The target is an RNase NYN domain-containing protein from the FCB group.

Target sequence: MPDTTPLPSARSIDAQIQAEAHPERVMGEKPAVVDGSNVAHFGETGASVENIGLVCDKLIEQGWDPIVISDAALRHQIDNGSAYERMVREGTIVQAPAGTDADYFILSYARRLHAHIVSNDRFRDREQAFPEARDRIIRYMIVDGEVVLEQRAKQRRD

Starting minibinder sequence: MSKQAKEFYETILLYPDIVDNPKIYKSLEKFAKNPKPSKEDYQEFFLDFLDAIKEERKKRRKQ

The predicted pose of the binder on its target:
């Protein structure tokens, strides 16, 4: 069953920010916080660094500026440690300190940036602290190496 | 040094280009002067660190 409830019109806050505040920052300026551990574990075959790359590439293609936040455990689970380490050094993946709450950093940083969150987790255990997250989550699928981002739209009835 | 502080410093060291960012030096100095950082102090520092990483990535893309 698809979860494709539409978001409000094209005059959304993200579109307004792009057009008004920083015109030279249009390409890749829509921030998106990527739940690195969730993306890496998509597909039931263990943690894949390729999944992270594919999702980021798709986001960039669609005009987003992705920043990946992962928990510290991911580095010990990932299928290609050398690629993971390179992506960390480059700032493509920002690894949360061991023993900390990566979900908190994902939600808090998205709040700070007024950004969308890319994850198949609904973060329902955090709903009271981050009620805005529900409307900012972009879900995704990866099928045969192709990423499909959920397009969220919600029609207003006022 | 507490285990939490060690984990934060080890995480920062994963990012060699960040050490040249003047804003992160100020954040590190402020954090280092706090003898008993709260959970909230650690969290705020890491959010500022994320800003610094994002800024450094942006500079490199213009190269």
């Amino acid at each position: 069953m698809p979860d494709t409830t539409p978001l409000p019109s094209a005059r959304s806050i993200d579109a307004q920010i792009q057009a008004e505040a920083h015109p030279e920052r249009v390409m890749g300026e829509k921030p998106a916080v990527v739940d690195g551990s969730n993306v890496a574990h998509f597909g039931e075959t263990g943690a894949s660094v390729e999944n992270i790359g594919l999702v980021c590439d798709k986001l960039i293609e669609q005009g987003w500026d992705p920043i990946v936040i992962s928990d510290a455990a991911l580095r010990h689970q990932i299928d290609n440690g050398s690629a993971y380490e390179r992506m960390v050094r480059e700032g493509t993946i920002v690894q949360a300190p061991a023993g900390t709450d990566a979900d908190y950093f994902i939600l808090s940083y998205a709040r700070r940036l007024h950004a969308h969150i890319v994850s198949n987790d609904r973060f329902r255990d955090r709903e009271q602290a981050f009620p805005e997250a529900r409307d900012r989550i972009i879900r995704y699928m990866i099928v045969d190496g192709e990423v499909v981002l959920e397009q969220r739209a919600k029609q207003r009835r006022d | 040094m507490s285990k939490q502080a060690k984990e934060f410093y080890e995480t920062i060291l994963l990012y060699p280009d960040i050490v040249d960012n003047p804003k992160i030096y100020k954040s590190l100095e402020k954090f280092a002067k706090n003898p008993k950082p709260s959970k909230e102090d650690y969290q705020e520092f890491f959010l500022d660190f994320l800003d610094a990483i994002k800024e450094e990535r942006k500079k490199r893309r213009k190269q």

Every structure and binding outcome described here was predicted by computation, not measured.

## Candidate 1

The binder edits I18→L/S27→K were predicted to be deleterious. Neither position held a steady contact with the target, before or after. Elsewhere, binder F8 lost its packing against target T100, while binder L47 gained packing against target R112. These indirect changes did not clearly explain the result, and the starting design remained the parent.

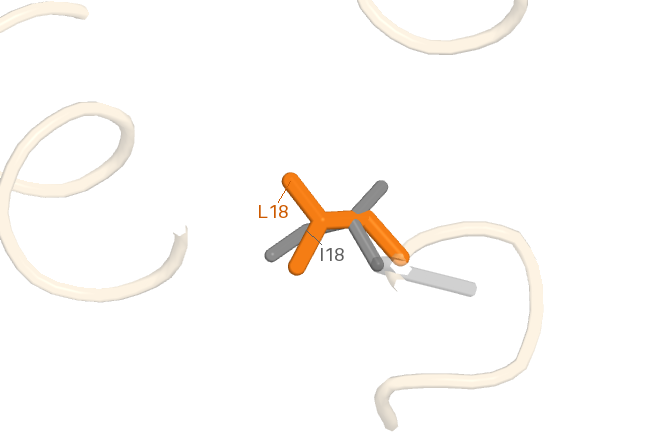
The I18→L edit, with no target residue near enough to draw; close-ups show the old side chain in gray, the new one in orange and target residues in blue. The close-ups each come from a single predicted structure, whose polar contacts are dashed; the description keeps to bonds found in a majority of the models.

## Candidate 2

L14→Q/K33→N/K58→R gave a predicted loss. In the binder's first helix, L14 had rested against target V88 and Q95. Glutamine kept V88 and hydrogen-bonded to target R75, but gave up Q95, so a polar bond may have been a poor trade for nonpolar packing. Position 33 stayed off the interface, and position 58 lost a marginal contact with target E29.

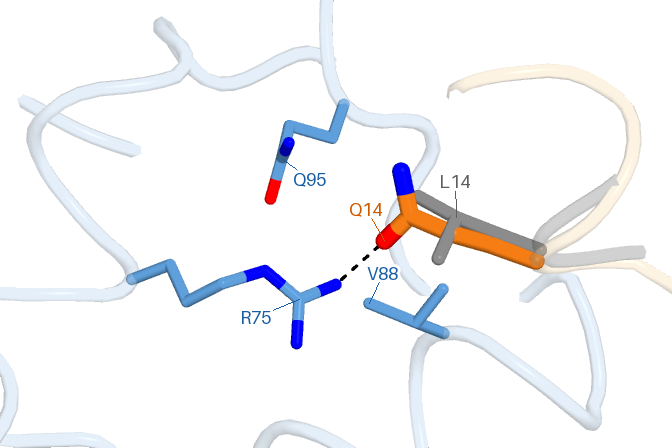
L14→Q with target R75, V88 and Q95, the old binder laid onto the new pose.

## Candidate 3

F8→Y/S27→K was predicted to be advantageous. Tyrosine, in the first helix, packed against P97 and T100 of a target loop just as phenylalanine had, keeping the aromatic ring and adding a hydroxyl. Binder K27 made no steady contact. Position 8 seemed the likelier source of the gain, but the edits came together and no new contact accounted for it. This candidate became the parent.

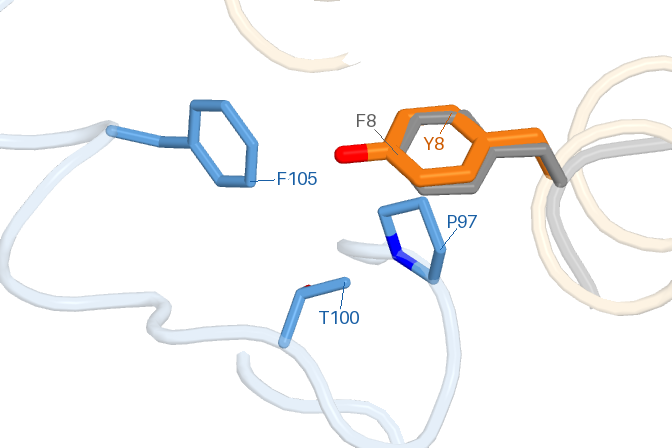
F8→Y with target P97, T100 and F105.

## Candidate 4

With Y8→L/L14→M, the binder suffered a large predicted loss. Leucine at position 8 only grazed target P97 and no longer reached T100, whereas methionine at 14 preserved the contacts with target V88 and Q95. Aromatic rings stack well on proline, so removing the ring was the more plausible cause.

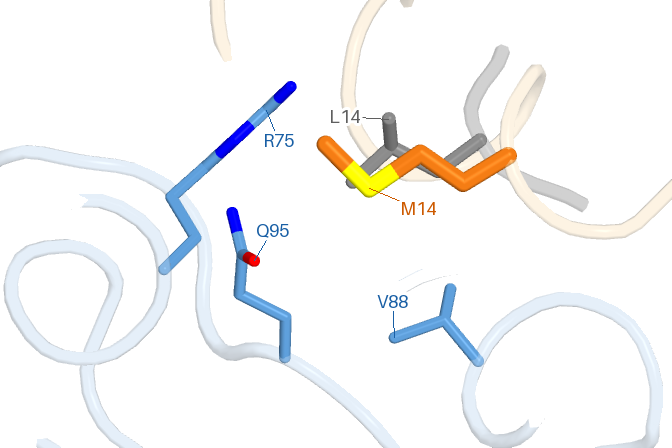
L14→M with target R75, V88 and Q95.

## Candidate 5

L14→K/D48→E made a poorer predicted binder. Lysine still touched target V88, but lost Q95 and brought a positive charge close to target R75. In the binder's fourth helix, D48 had formed a salt bridge with target R112, which the longer glutamate hardly contacted. Packing around binder L47 and D51 also rearranged, and L47 lost its backbone hydrogen bond with R112. Either charge repulsion or the weakened ties to R112 could have contributed.

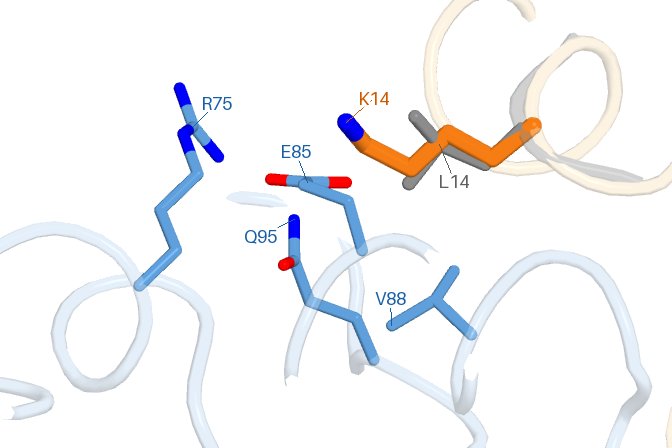
L14→K with target R75, E85, V88 and Q95.

## Candidate 6

Y15→Q/K54→W was predicted to be strongly damaging. From a binder loop, Y15 had packed on target V88 and V94 and hydrogen-bonded to the backbone of I93 and Q95. Glutamine retained only the V88 and I93 contacts.

Tryptophan at 54, in the fourth helix, replaced a salt bridge to target D65 with broad packing on P31, D65, I67, Y109 and L113. Meanwhile, binder E7, L14 and E44 lost contacts with target A98, Q95 and R112, respectively. The added bulk may have failed to offset the missing tyrosine, or may itself have disturbed the fit.

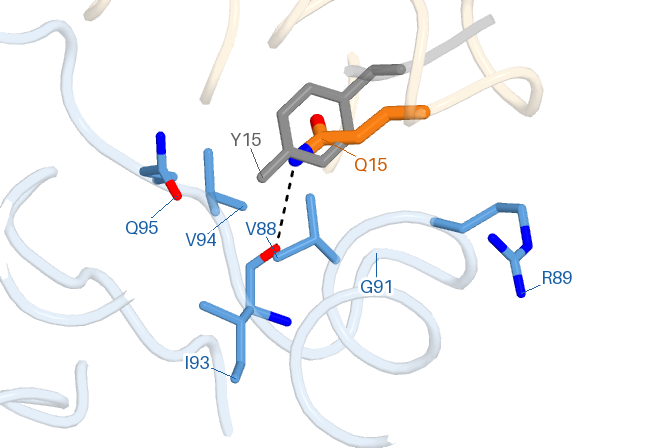
Y15→Q with target V88, R89, G91, I93, V94 and Q95.

## Candidate 7

Y8→L/L14→F/D48→E led to a severe predicted loss. The binder could not be placed reliably on the target, so its new contacts could not be read. Two of these edits had earlier coincided with lost contacts, Y8→L at target P97 and T100 and D48→E at target R112. The contribution of the bulkier phenylalanine at 14 remained unknown.

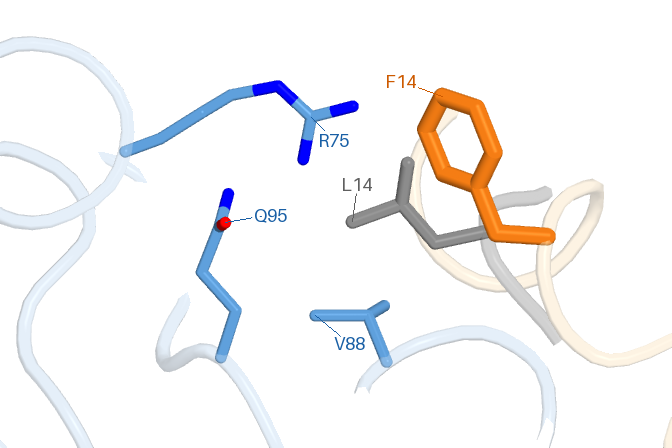
L14→F with target R75, V88 and Q95, the variant laid onto the parent's pose.

## Candidate 8

E7→L/L14→K/R61→K was predicted to destabilize the complex greatly. Its binding arrangement was too uncertain to interpret. In the parent, binder E7 had packed against target A98, and binder R61 had formed a salt bridge with target D65. Lysine at 61 kept the charge but lacked arginine's broad hydrogen-bonding group, and lysine at 14 may again have met target R75. Neither explanation could be confirmed.

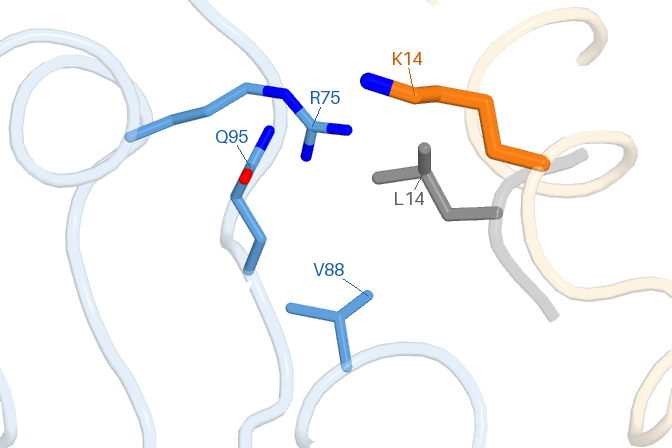
L14→K with target R75, V88 and Q95, the variant laid onto the parent's pose.

## Candidate 9

Y8→H/R60→Y produced a much poorer predicted binder. Histidine stayed on target P97 but lost T100, suggesting that a smaller, more polar ring covered this loop less well. Binder R60 had only brushed target E90, and tyrosine there found no steady partner. New packing of binder L47 on target F105 and binder R57 on target I67 did not compensate.

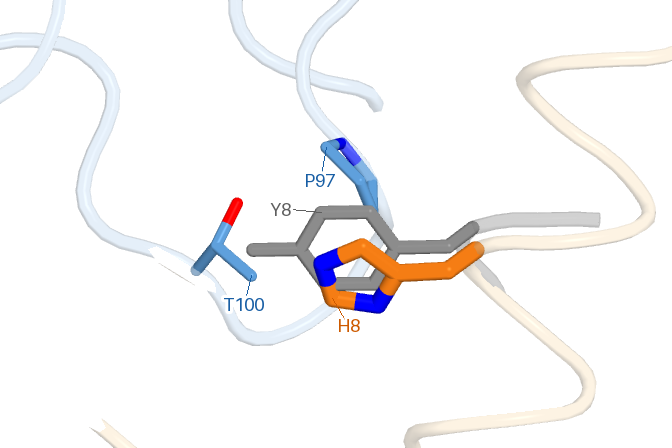
Y8→H with target P97 and T100, the old binder laid onto the new pose.

## Candidate 10

Q43→L/F49→K/R60→M, all in the fourth helix, was predicted to be highly deleterious. Leucine at 43 kept target Y104 and F105 and added S108. Binder F49 had no steady target contact in the parent, and lysine only skimmed V94 and Q95, while M60 made no lasting contact.

The binder shifted as a whole, however, with its E7 and Y8 coming away from target A98, P97 and T100. One possibility was that F49 had supported the binder's own helical packing, a job for which a charged lysine is poorly suited.

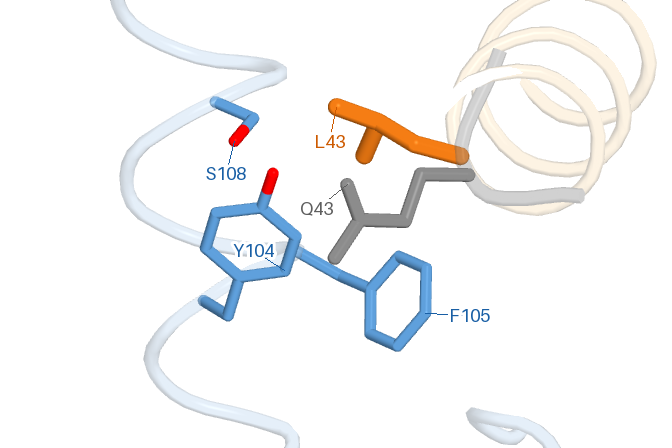
Q43→L with target Y104, F105 and S108.

## Candidate 11

A large predicted loss followed L14→Y/F49→Y. Tyrosine at 14 gave up target V88 and Q95 for a glancing contact with R89, while tyrosine at 49 packed on target V94. The binder moved, separating its Y8, T11 and Y15 from target T100, P97 and V94, respectively. The ring at 14 may have been too large for the site, though the new hydroxyl at 49 could also have altered the fit.

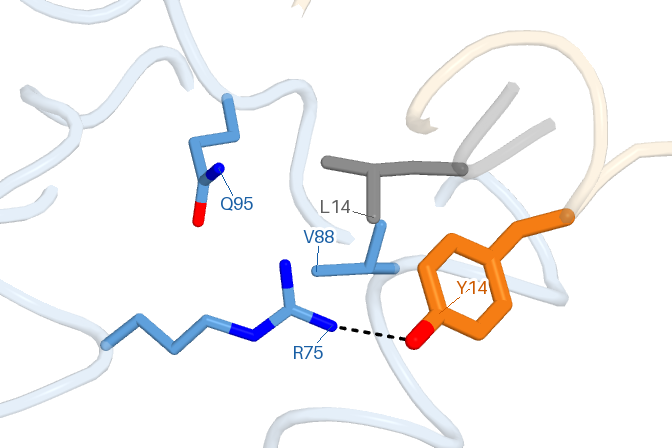
L14→Y with target R75, V88 and Q95.

## Candidate 12

Y8→A/L50→I was predicted to be very damaging. Alanine scarcely reached target P97 and lost T100. In the fourth helix, L50 had packed against target I69, V94 and Y109, with a backbone hydrogen bond to Y109. Isoleucine lost both I69 and that bond, perhaps because a side chain branching close to the backbone could not reach as deeply. Contacts made by binder E7, Y15 and Q43 were also lost.

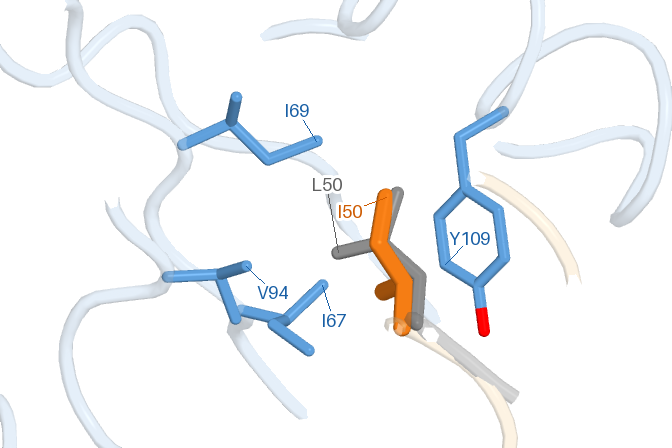
L50→I with target I67, I69, V94 and Y109.

## Candidate 13

F49→Y/D51→F yielded a far poorer predicted binder. No dependable model of the complex emerged. In the parent, binder D51 had packed against and hydrogen-bonded with target Y109 and formed a salt bridge with R112. Phenylalanine could supply neither the charge nor a side-chain hydrogen bond, which was a plausible cause, although F49→Y had also been part of an earlier large predicted loss.

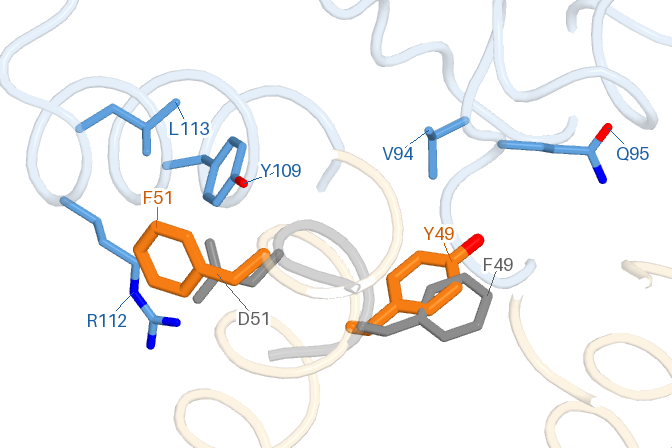
D51→F and F49→Y with target V94, Q95, Y109, R112 and L113, the variant laid onto the parent's pose.

## Candidate 14

T11→N/L14→M/K54→M was predicted to destabilize the complex. Asparagine, in the first helix, kept target P97 and added a hydrogen bond to the Q95 backbone, and M14 retained target V88 and Q95. Methionine at 54 exchanged the D65 salt bridge and L113 contact for packing on target I67 and Y109. Binder F49 gained target V94, but binder E44 lost its salt bridge with target R112. This mixture did not point to any one edit.

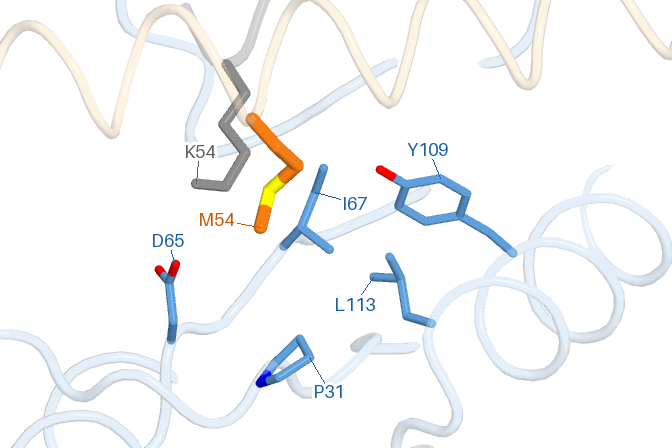
K54→M with target P31, D65, I67, Y109 and L113.

## Candidate 15

E7→N/K54→M/K62→A was predicted to be beneficial. Asparagine at 7 kept the packing on target A98 and added a hydrogen bond to its backbone, an interaction well suited to a short amide. M54 again lay against the hydrophobic surface of target I67 and Y109, while binder R57 and R61 still paired with target D65. Position 62 had no steady contact in either form.

The new bond and the nonpolar packing may both have helped, but M54 had also appeared in a predicted loss and could not be credited alone. This candidate became the parent.

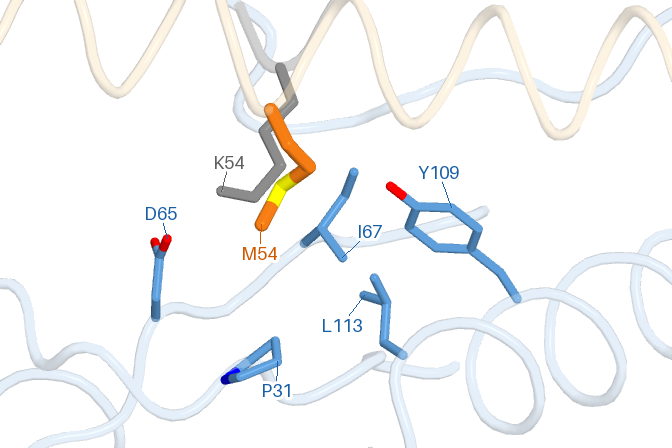
K54→M with target P31, D65, I67, Y109 and L113.

## Candidate 16

N7→M/L50→V/D51→Y brought a steep predicted loss. Methionine still touched target A98 but lacked the backbone hydrogen bond. Valine at 50, like isoleucine before it, lost target I69 and the bond to Y109. Tyrosine at 51 kept only a faint contact with Y109, without the hydrogen bonds or the salt bridge to target R112. Each edit removed an interaction, so all could have contributed.

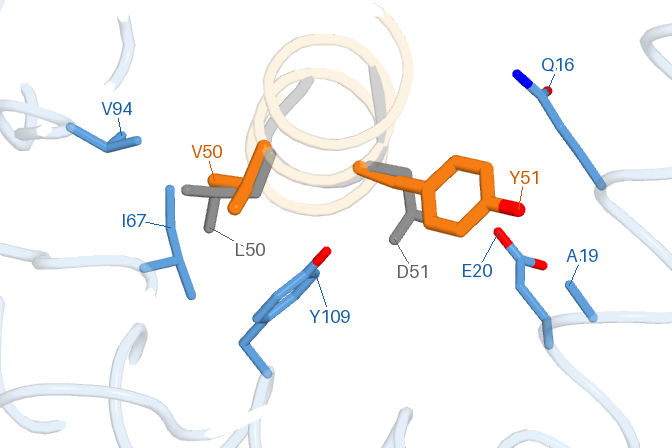
L50→V and D51→Y with target Q16, A19, E20, I67, V94 and Y109, the old binder laid onto the new pose.

## Candidate 17

P16→K/I18→L, in the binder's second helix, was predicted to be neutral. Position 16 had no steady target contact before or after, and L18 came only fleetingly near target R89, E90 and G91. The result was consistent with both positions lying outside the main interface, and the parent was kept.

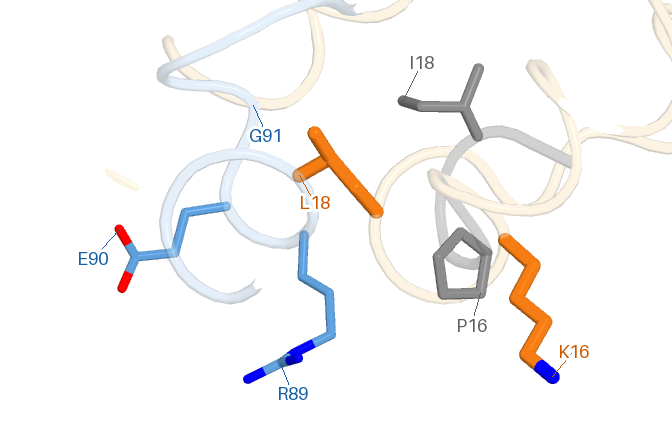
I18→L and P16→K with target R89, E90 and G91, the old binder laid onto the new pose.

## What the predictions favored

The best design was candidate 15, carrying E7→N/F8→Y/S27→K/K54→M/K62→A. It was a far better predicted binder than the starting design, with a confidently modelled interface.

Final sequence: MSKQAKNYYETILLYPDIVDNPKIYKKLEKFAKNPKPSKEDYQEFFLDFLDAIMEERKKRRAQ

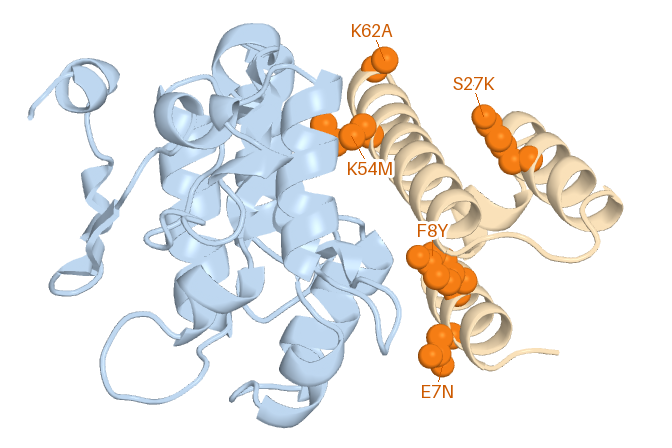
The final complex, with the target in pale blue, the binder in pale orange and side chains that differ from the start as orange spheres.

Because edits always came in groups, the preferences at individual positions remained inferences. Along the binder's first helix and the following loop, the predictions favored a short amide at 7 for the target A98 backbone and a large aromatic at 8 over target P97 and T100, with T11 also resting on P97. They favored leucine at 14 against target V88 and Q95, and tyrosine at 15 to combine packing with hydrogen bonds to the backbone of the target's I93–Q95 strand.

On the fourth helix, binder F46, L47, L50, I53 and M54 covered a largely hydrophobic target surface including I67, I69, V94, F105 and Y109, with leucine at 50 reaching I69 where isoleucine and valine did not. Binder Q43 lay against target Y104 and F105. Complementary charges flanked this patch: binder E44, D48 and D51 paired with target R112, and binder R57 and R61 with target D65.

The predictions argued against smaller side chains at binder position 8, against replacing L14 (including with a positive charge beside target R75), and against losing the ring of Y15. They also disfavored changing F49, placing β-branched residues at 50, and exchanging the aspartates at 48 and 51 for a longer acid or an aromatic, respectively.